Client: My target is a Rap1a/Tai family immunity protein from Gammaproteobacteria.

Target sequence: MKTVKNLTLSFLVYVFLASCSMAEDRGIVVPDDNKQRLIIDNINLSASDFFDAYMSRDVAKRRLAEMYLAGTLDVTEGQAWCGYGLALPGSIQEQIYIGFKNKSEKALKARASTVITAIMIEILPCKENH

Starting minibinder: GKKRKISKQELLFKLNEVLRYFVLKNRGLKPPKLIDSDVKSVKEAIKDKKEKKEIKEHFLDALEFLLNQNDELAEKIKDPEKEFEEFVKWVKKQ

Here is the predicted structure of the unmutated complex.
């Protein structure tokens, strides 16, 4: 009766995999024809590539850049810059645009998270300990 | 004259919320929540000529970003300078 045991295991694996697929539908676009590439195919995303996606007319590219931005902000708040309670996401997005538009081409060759963090330090610095 | 109680950076974040409300609401688009204290902060700041100039520069930059993000806004707003003038009039009435 080995065949019956194998069918039961396969069904459980199938149900588990289906559940994982449903979780990915929460606003992350998964390319199914390999024409789209993830904005972060490697860990060294340039500020130039980030900004191109951030200002793209393609909503999916903007959403990926916005998620990159959110991740950078979450890990650096309270350490590099402070005051998340002072600003809403929409306001931060506008300030990031303004900060990036004023950067030179050479400055935009740096890592995107480095440039984002530098902008946030400038506009929302942590309190000095005097 | 008393010194401003909030930082310039804090004012600019409040300005971002207020300008997005104004621009979107007037075009029948879903605006962010408008907070009365944010409007009052911007209203007070525009009384000073130097701060009004800085607010205008920031408003025009933020509007440029919004128009890039929204084709419907870009079609409806052809004169950013006039949009700022109307924004100031509106803020003063609040």
């Amino acid at each position: 009766m080995k065949t019956v045991k194998n069918l039961t295991l396969s069904f459980l694996v199938y149900v588990f995999l289906a559940s994982c697929s449903m979780a990915e539908d929460r606003g992350i676009v998964v390319p199914d024809d390999n024409k789209q590439r993830l904005i972060i195919d490697n860990i060294n995303l340039s500020a130039s590539d980030f900004f191109d996606a951030y200002m793209s007319r393609d909503v999916a590219k903007r959403r990926l850049a916005e998620m990159y931005l959110a991740g950078t902000l979450d890990v650096t708040e309270g350490q590099a810059w402070c005051g998340y309670g002072l600003a809403l996401p929409g306001s931060i997005q506008e300030q990031i645009y303004i900060g990036f538009k004023n950067k030179s081409e050479k400055a935009l060759k740096a890592r995107a998270s480095t440039v984002i963090t530098a902008i946030m330090i400038e506009i929302l610095p942590c309190k000095e300990n005097h | 004259g008393k010194k401003r109680k909030i930082s310039k950076q804090e004012l600019l974040f409040k300005l971002n919320e207020v300008l997005r409300y104004f621009v979107l609401k007037n075009r029948g688009l879903k605006p962010p929540k408008l907070i009365d204290s944010d409007v009052k902060s911007v209203k007070e700041a525009i009384k000073d000529k130097k701060e009004k100039k800085e607010i205008k520069e920031h408003f025009l930059d933020a509007l440029e970003f919004l128009l890039n993000q929204n084709d419907e806004l870009a079609e409806k707003i052809k004169d950013p300078e006039k949009e700022f003038e109307e924004f100031v009039k509106w803020v003063k009435k609040q």

Consultant: Every structure and outcome here is a computed prediction, with no binding measurements behind it.

Client: Binder E64 lies against target Y97, hydrogen-bonds to it and forms a salt bridge with K101. What would you anticipate from E64L?

Consultant: A predicted decline in binding. Leucine only grazes Y97 and can make neither polar bond, which probably explains the loss. The starting design remains the incumbent.

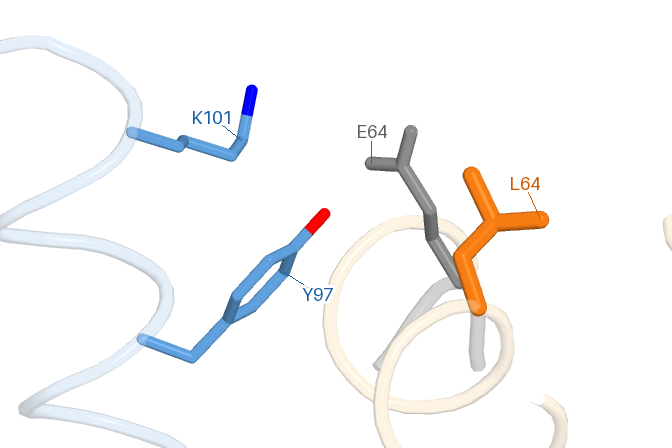
E64L beside target Y97 and K101, with the old side chain gray, the new one orange and target residues blue. Throughout, dashed lines are the polar contacts of just the one model drawn; the description keeps to bonds found in a majority of the models.

Client: Binder R20 rests on target G90 and pairs with E94, which binder L66 brushes. Would binding suffer with R20Y and L66M?

Consultant: Yes, it is predicted to suffer. No reliable binding arrangement emerges. Losing the salt bridge is a plausible cause, but the two mutations can't be separated.

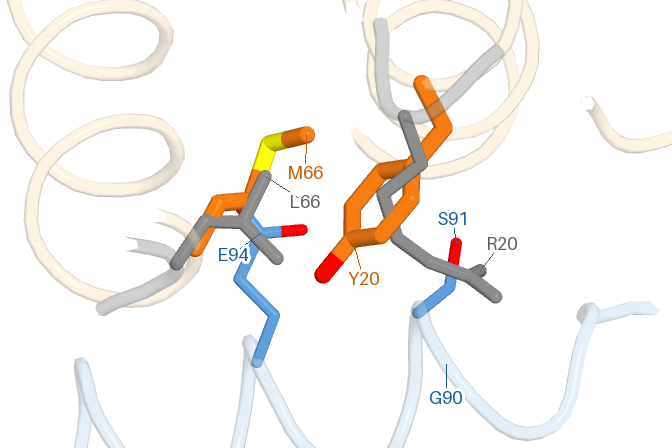
R20Y and L66M with target G90, S91 and E94.

Client: I only have budget for improvements. Binder E17 touches target L88 and hydrogen-bonds to S91. Does E17N qualify?

Consultant: It qualifies; predicted binding goes up, making this the incumbent. N17 keeps both partners. Binder N16 gains a hydrogen bond to target Q95 and binder I35 reaches L88, though some backbone bonds elsewhere disappear. A shorter, neutral side chain may fit this uncharged stretch better.

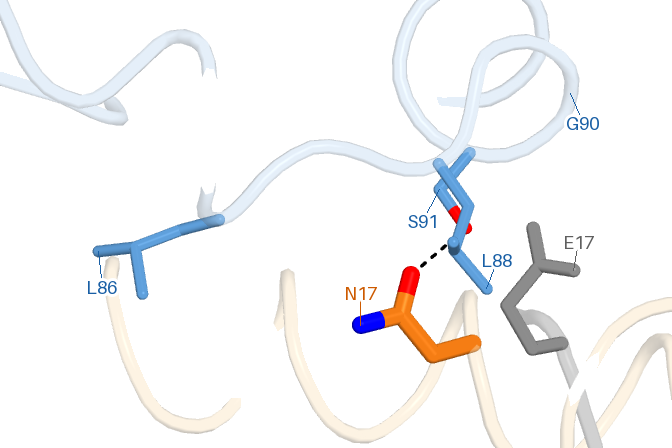
E17N with target L86, L88, G90 and S91.

Client: Binder R20 now also hydrogen-bonds to target S91, while binder D71 skims target R57. Are R20H and D71W likely to make it stickier?

Consultant: No, likely far less sticky. H20 touches G90 and hydrogen-bonds to E94, but the salt bridge and its S91 bond are gone. W71 still only skims R57. I suspect the mostly neutral histidine, though this round doesn't isolate it.

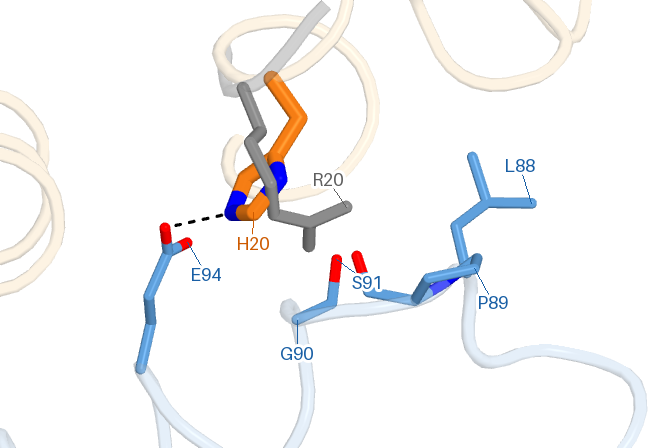
R20H with target L88, P89, G90, S91 and E94.

Client: What do you expect from R20I alone, replacing the binder arginine that contacts target G90, S91 and E94?

Consultant: A large predicted decline. Isoleucine touches E94 without complementing its charge, and binder N16 loses its bonds to target E94 and Q95. Arginine's reach and positive charge both appear to matter.

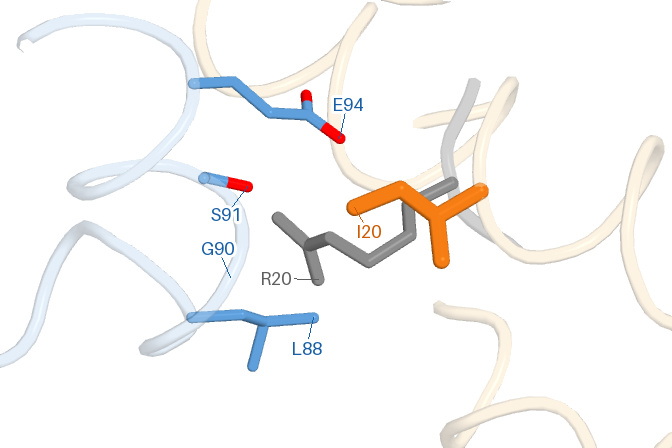
R20I with target L88, G90, S91 and E94.

Client: Binder A62 sits at the fringe of target E94 and I98. If A62K came with R20Q, at that same salt-bridging arginine, would binding suffer?

Consultant: Yes, severely in the prediction, and the binder's placement becomes uncertain. Glutamine lacks arginine's charge, and a lysine elsewhere apparently doesn't compensate. It might do harm of its own.

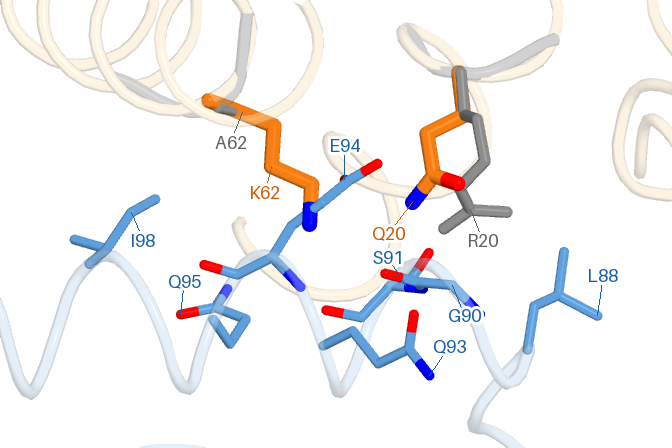
R20Q and A62K laid onto the earlier design's pose, with target L88, G90, S91, Q93, E94, Q95 and I98.

Client: Binder N16 touches target S91 and bonds to E94 and Q95. Binder F65 nestles among target Y54, M55, Q93, E94 and Y97. Do N16Y and F65T earn my budget?

Consultant: They don't; predicted binding drops sharply, with no trustworthy complex to inspect. Tyrosine could crowd a polar site and threonine could leave a hollow, so either may be responsible.

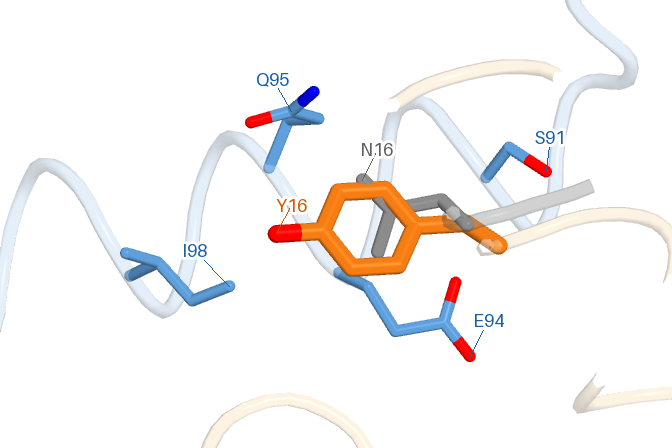
N16Y with target S91, E94, Q95 and I98.

Client: Binder E10 makes only glancing contact with target I123 and K127. Is E10K likely to make it stickier?

Consultant: No, likely unchanged, so the incumbent stays. K10 finds no lasting partner, which suggests that charge matters little at this edge of the interface.

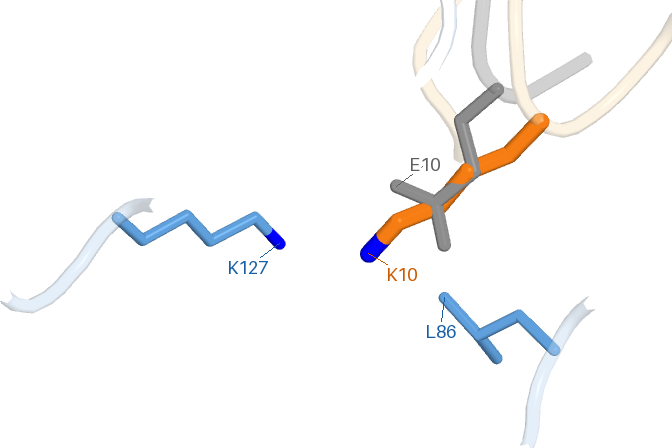
E10K with target L86 and K127.

Client: What would you anticipate from F65V alone, in the binder's contact with target Y54, M55, Q93, E94 and Y97?

Consultant: A steep decline in predicted binding, and no dependable docking. Valine is hydrophobic but probably too small to cover the surface that the ring does.

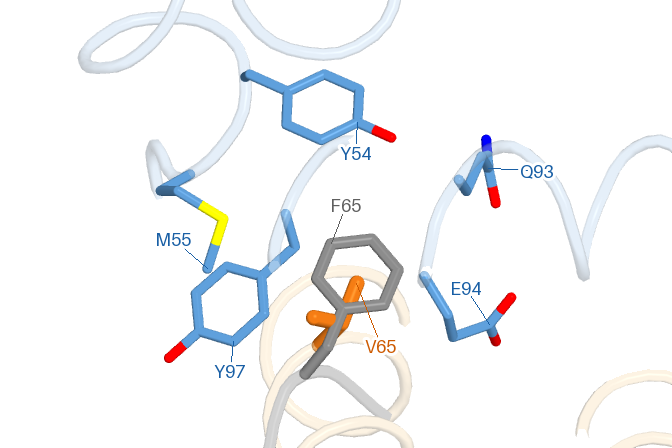
F65V with target Y54, M55, Q93, E94 and Y97.

Client: Binder F13 lies against target A87, S91, I92, Q95, I123 and L124. Would binding suffer with F13Y, plus F65S at the ring beside target Y54 and Y97?

Consultant: Yes, the prediction is weaker binding. Y13 keeps only S91, I123 and L124, and S65 only E94 and Y97. Both cover less of the target, so the blame may be shared.

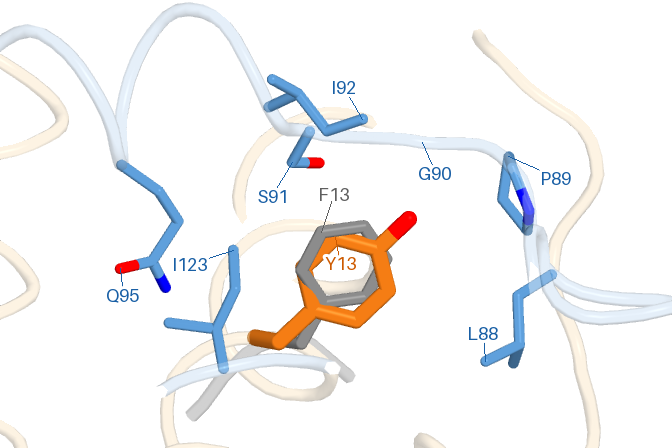
F13Y with target L88, P89, G90, S91, I92, Q95 and I123.

Client: Binder H58 just reaches target Q95 and I98. Does H58Y qualify for my budget alongside F13L, at the ring touching target A87, I123 and their neighbors?

Consultant: It doesn't; predicted binding is flat, and neither is kept. L13 retains only L124, while Y58 settles against Q95 and I98 and hydrogen-bonds to Q95. A gain may be offsetting a loss.

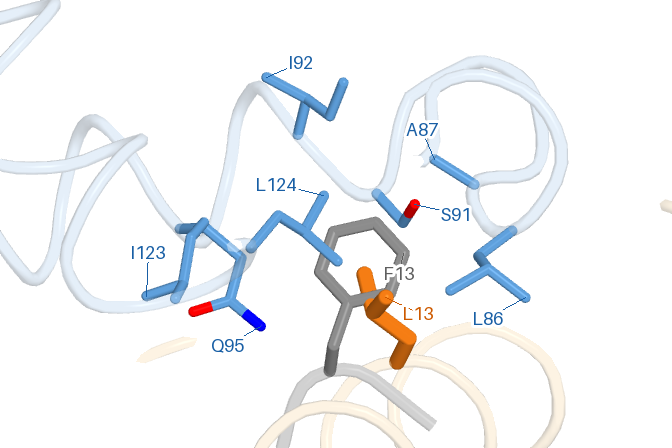
F13L with target L86, A87, S91, I92, Q95, I123 and L124.

Client: Back to binder N16, which touches target S91 and hydrogen-bonds to E94 and Q95. Is N16D likely to make it stickier?

Consultant: Yes, likely stickier, and it joins E17N in the incumbent. D16 hydrogen-bonds to S91 and Q95, and binder Q9 gains a bond to Q95, although binder N17 loses its S91 bonds. The new charge sits close to acidic E94, so the gain is not obvious from the contacts. Nearby binder R20 may ease the repulsion.

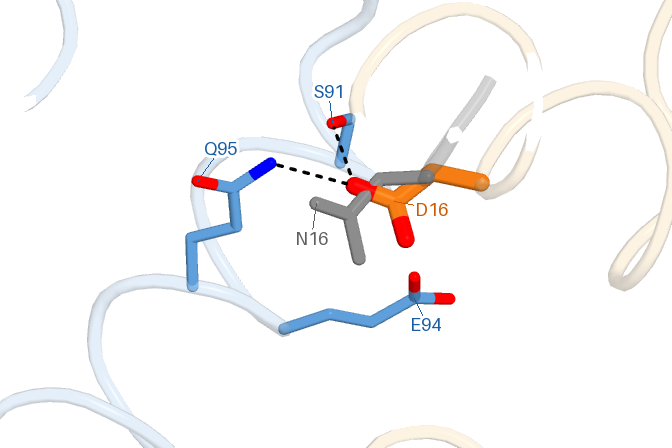
N16D with target S91, E94 and Q95.

Client: Binder L12 grazes target Q95, and binder F65 still occupies the patch around target Y54, M55 and Y97. What would L12N with F65W do?

Consultant: I expect a decline. W65 keeps the same partners and N12 still grazes Q95, but binder Q9 and H58 lose contacts with Q95. The larger ring might shift the binder, or L12N might be responsible.

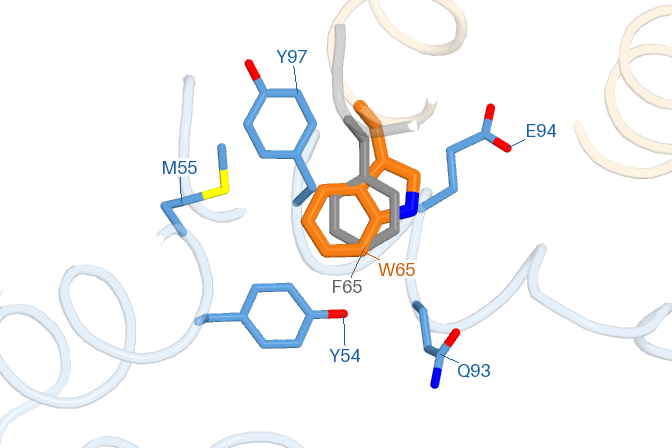
F65W with target Y54, M55, Q93, E94 and Y97.

Client: Binder F13 now touches target A87, Q95, I123 and L124, and binder L66 hardly meets target E94. Would binding suffer with F13I and L66Q?

Consultant: No, predicted binding actually improves, and both enter the incumbent. I13 trades I123 for L86, Q66 hydrogen-bonds to E94, and binder N17 gains a bond to the target's L86 backbone. Isoleucine may let the helix sit closer, and an amide suits a carboxylate neighbor, but neither mutation can take sole credit.

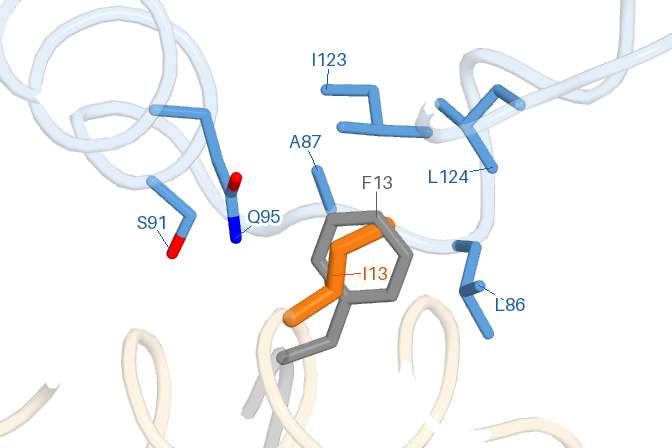
F13I with target L86, A87, S91, Q95, I123 and L124.

Client: Binder N68 rests against target M55, and its backbone bonds to R57. Is N68Y worth my budget?

Consultant: It isn't; predicted binding goes down. Y68 keeps M55 but loses the R57 bond, perhaps because the bulky ring alters how the end of this helix sits.

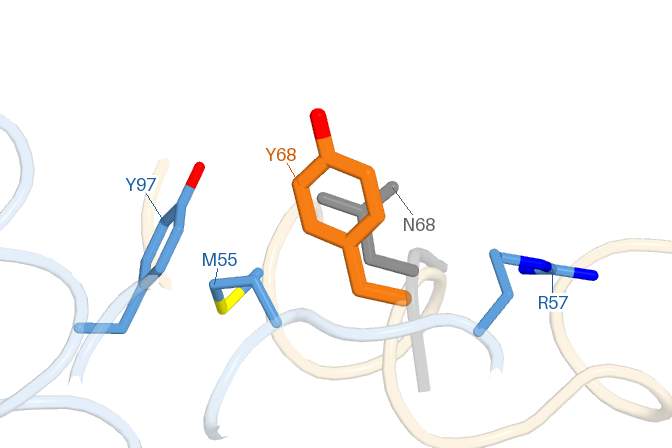
N68Y with target M55, R57 and Y97.

Client: Binder A45 has no regular contact with the target. Is A45G together with N68Y, beside target M55 and R57, likely to make it stickier?

Consultant: No, likely much less sticky. Y68 bonds to the M55 backbone but again misses R57, and binder N17 loses bonds to target L86 and S91. G45 stays out of contact. The drop exceeds that of N68Y alone, so glycine may loosen the binder's second helix.

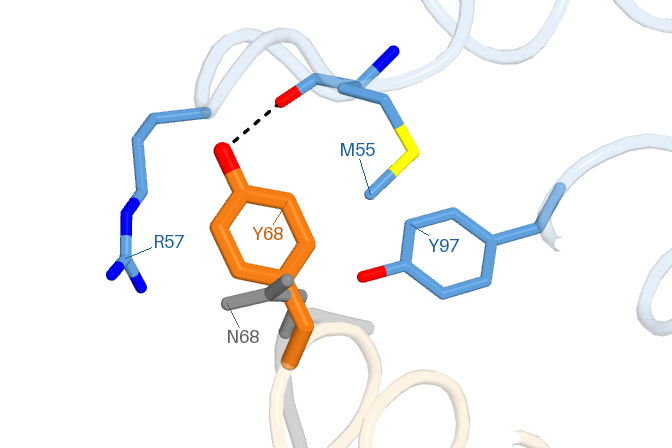
N68Y in the variant with A45G, with target M55, R57 and Y97.

Client: Binder R20 now contacts target G90, bonds to S91 and the P89 backbone, and pairs with E94. What would you anticipate from R20L?

Consultant: A large predicted decline. Leucine keeps only G90, and binder E10 and I35 lose hold of target L86 and L88. As with the other replacements, losing arginine's charged, hydrogen-bonding tip is the likely problem.

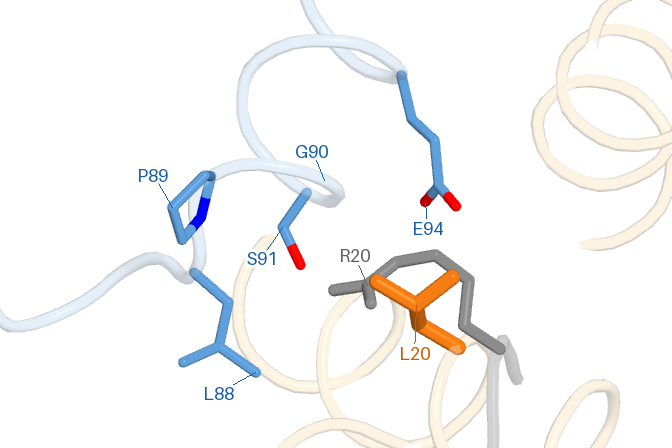
R20L with target L88, P89, G90, S91 and E94.

Client: Which design comes out best overall?

Consultant: The one carrying F13I, N16D, E17N and L66Q. It is predicted to bind far better than the start, with a confidently modelled interface.

Its sequence: GKKRKISKQELLIKLDNVLRYFVLKNRGLKPPKLIDSDVKSVKEAIKDKKEKKEIKEHFLDALEFQLNQNDELAEKIKDPEKEFEEFVKWVKKQ

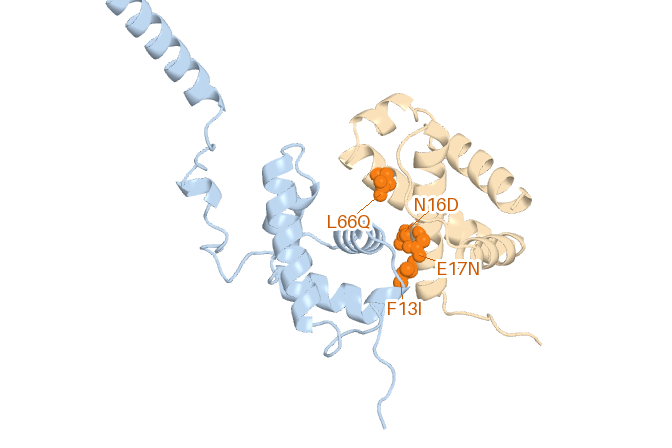
The final complex, with the target pale blue, the binder pale orange and side chains that differ from the start as orange spheres.

Client: So what does this target want from a binder?

Consultant: The predictions favor two anchors: arginine at binder position 20, engaging target P89, G90, S91 and E94, and phenylalanine at 65, against target Y54, M55, Q93, E94 and Y97.

Around them, they favor compact polar residues on the binder: D16 for target S91 and Q95, and N17 for target L86, L88 and S91. Hydrophobic I13, against target L86, A87 and L124, and Q66, bonding to target E94, are supported as a pair. Binder E64 is worth keeping for target Y97 and K101, as is N68 for M55 and R57.

They argue against replacing binder R20, shrinking F65, putting leucine at 64 or tyrosine at 68, and probably glycine at 45. Tryptophan at 65 shows no benefit in its one pairing, and reversing the charge at 10 gains nothing.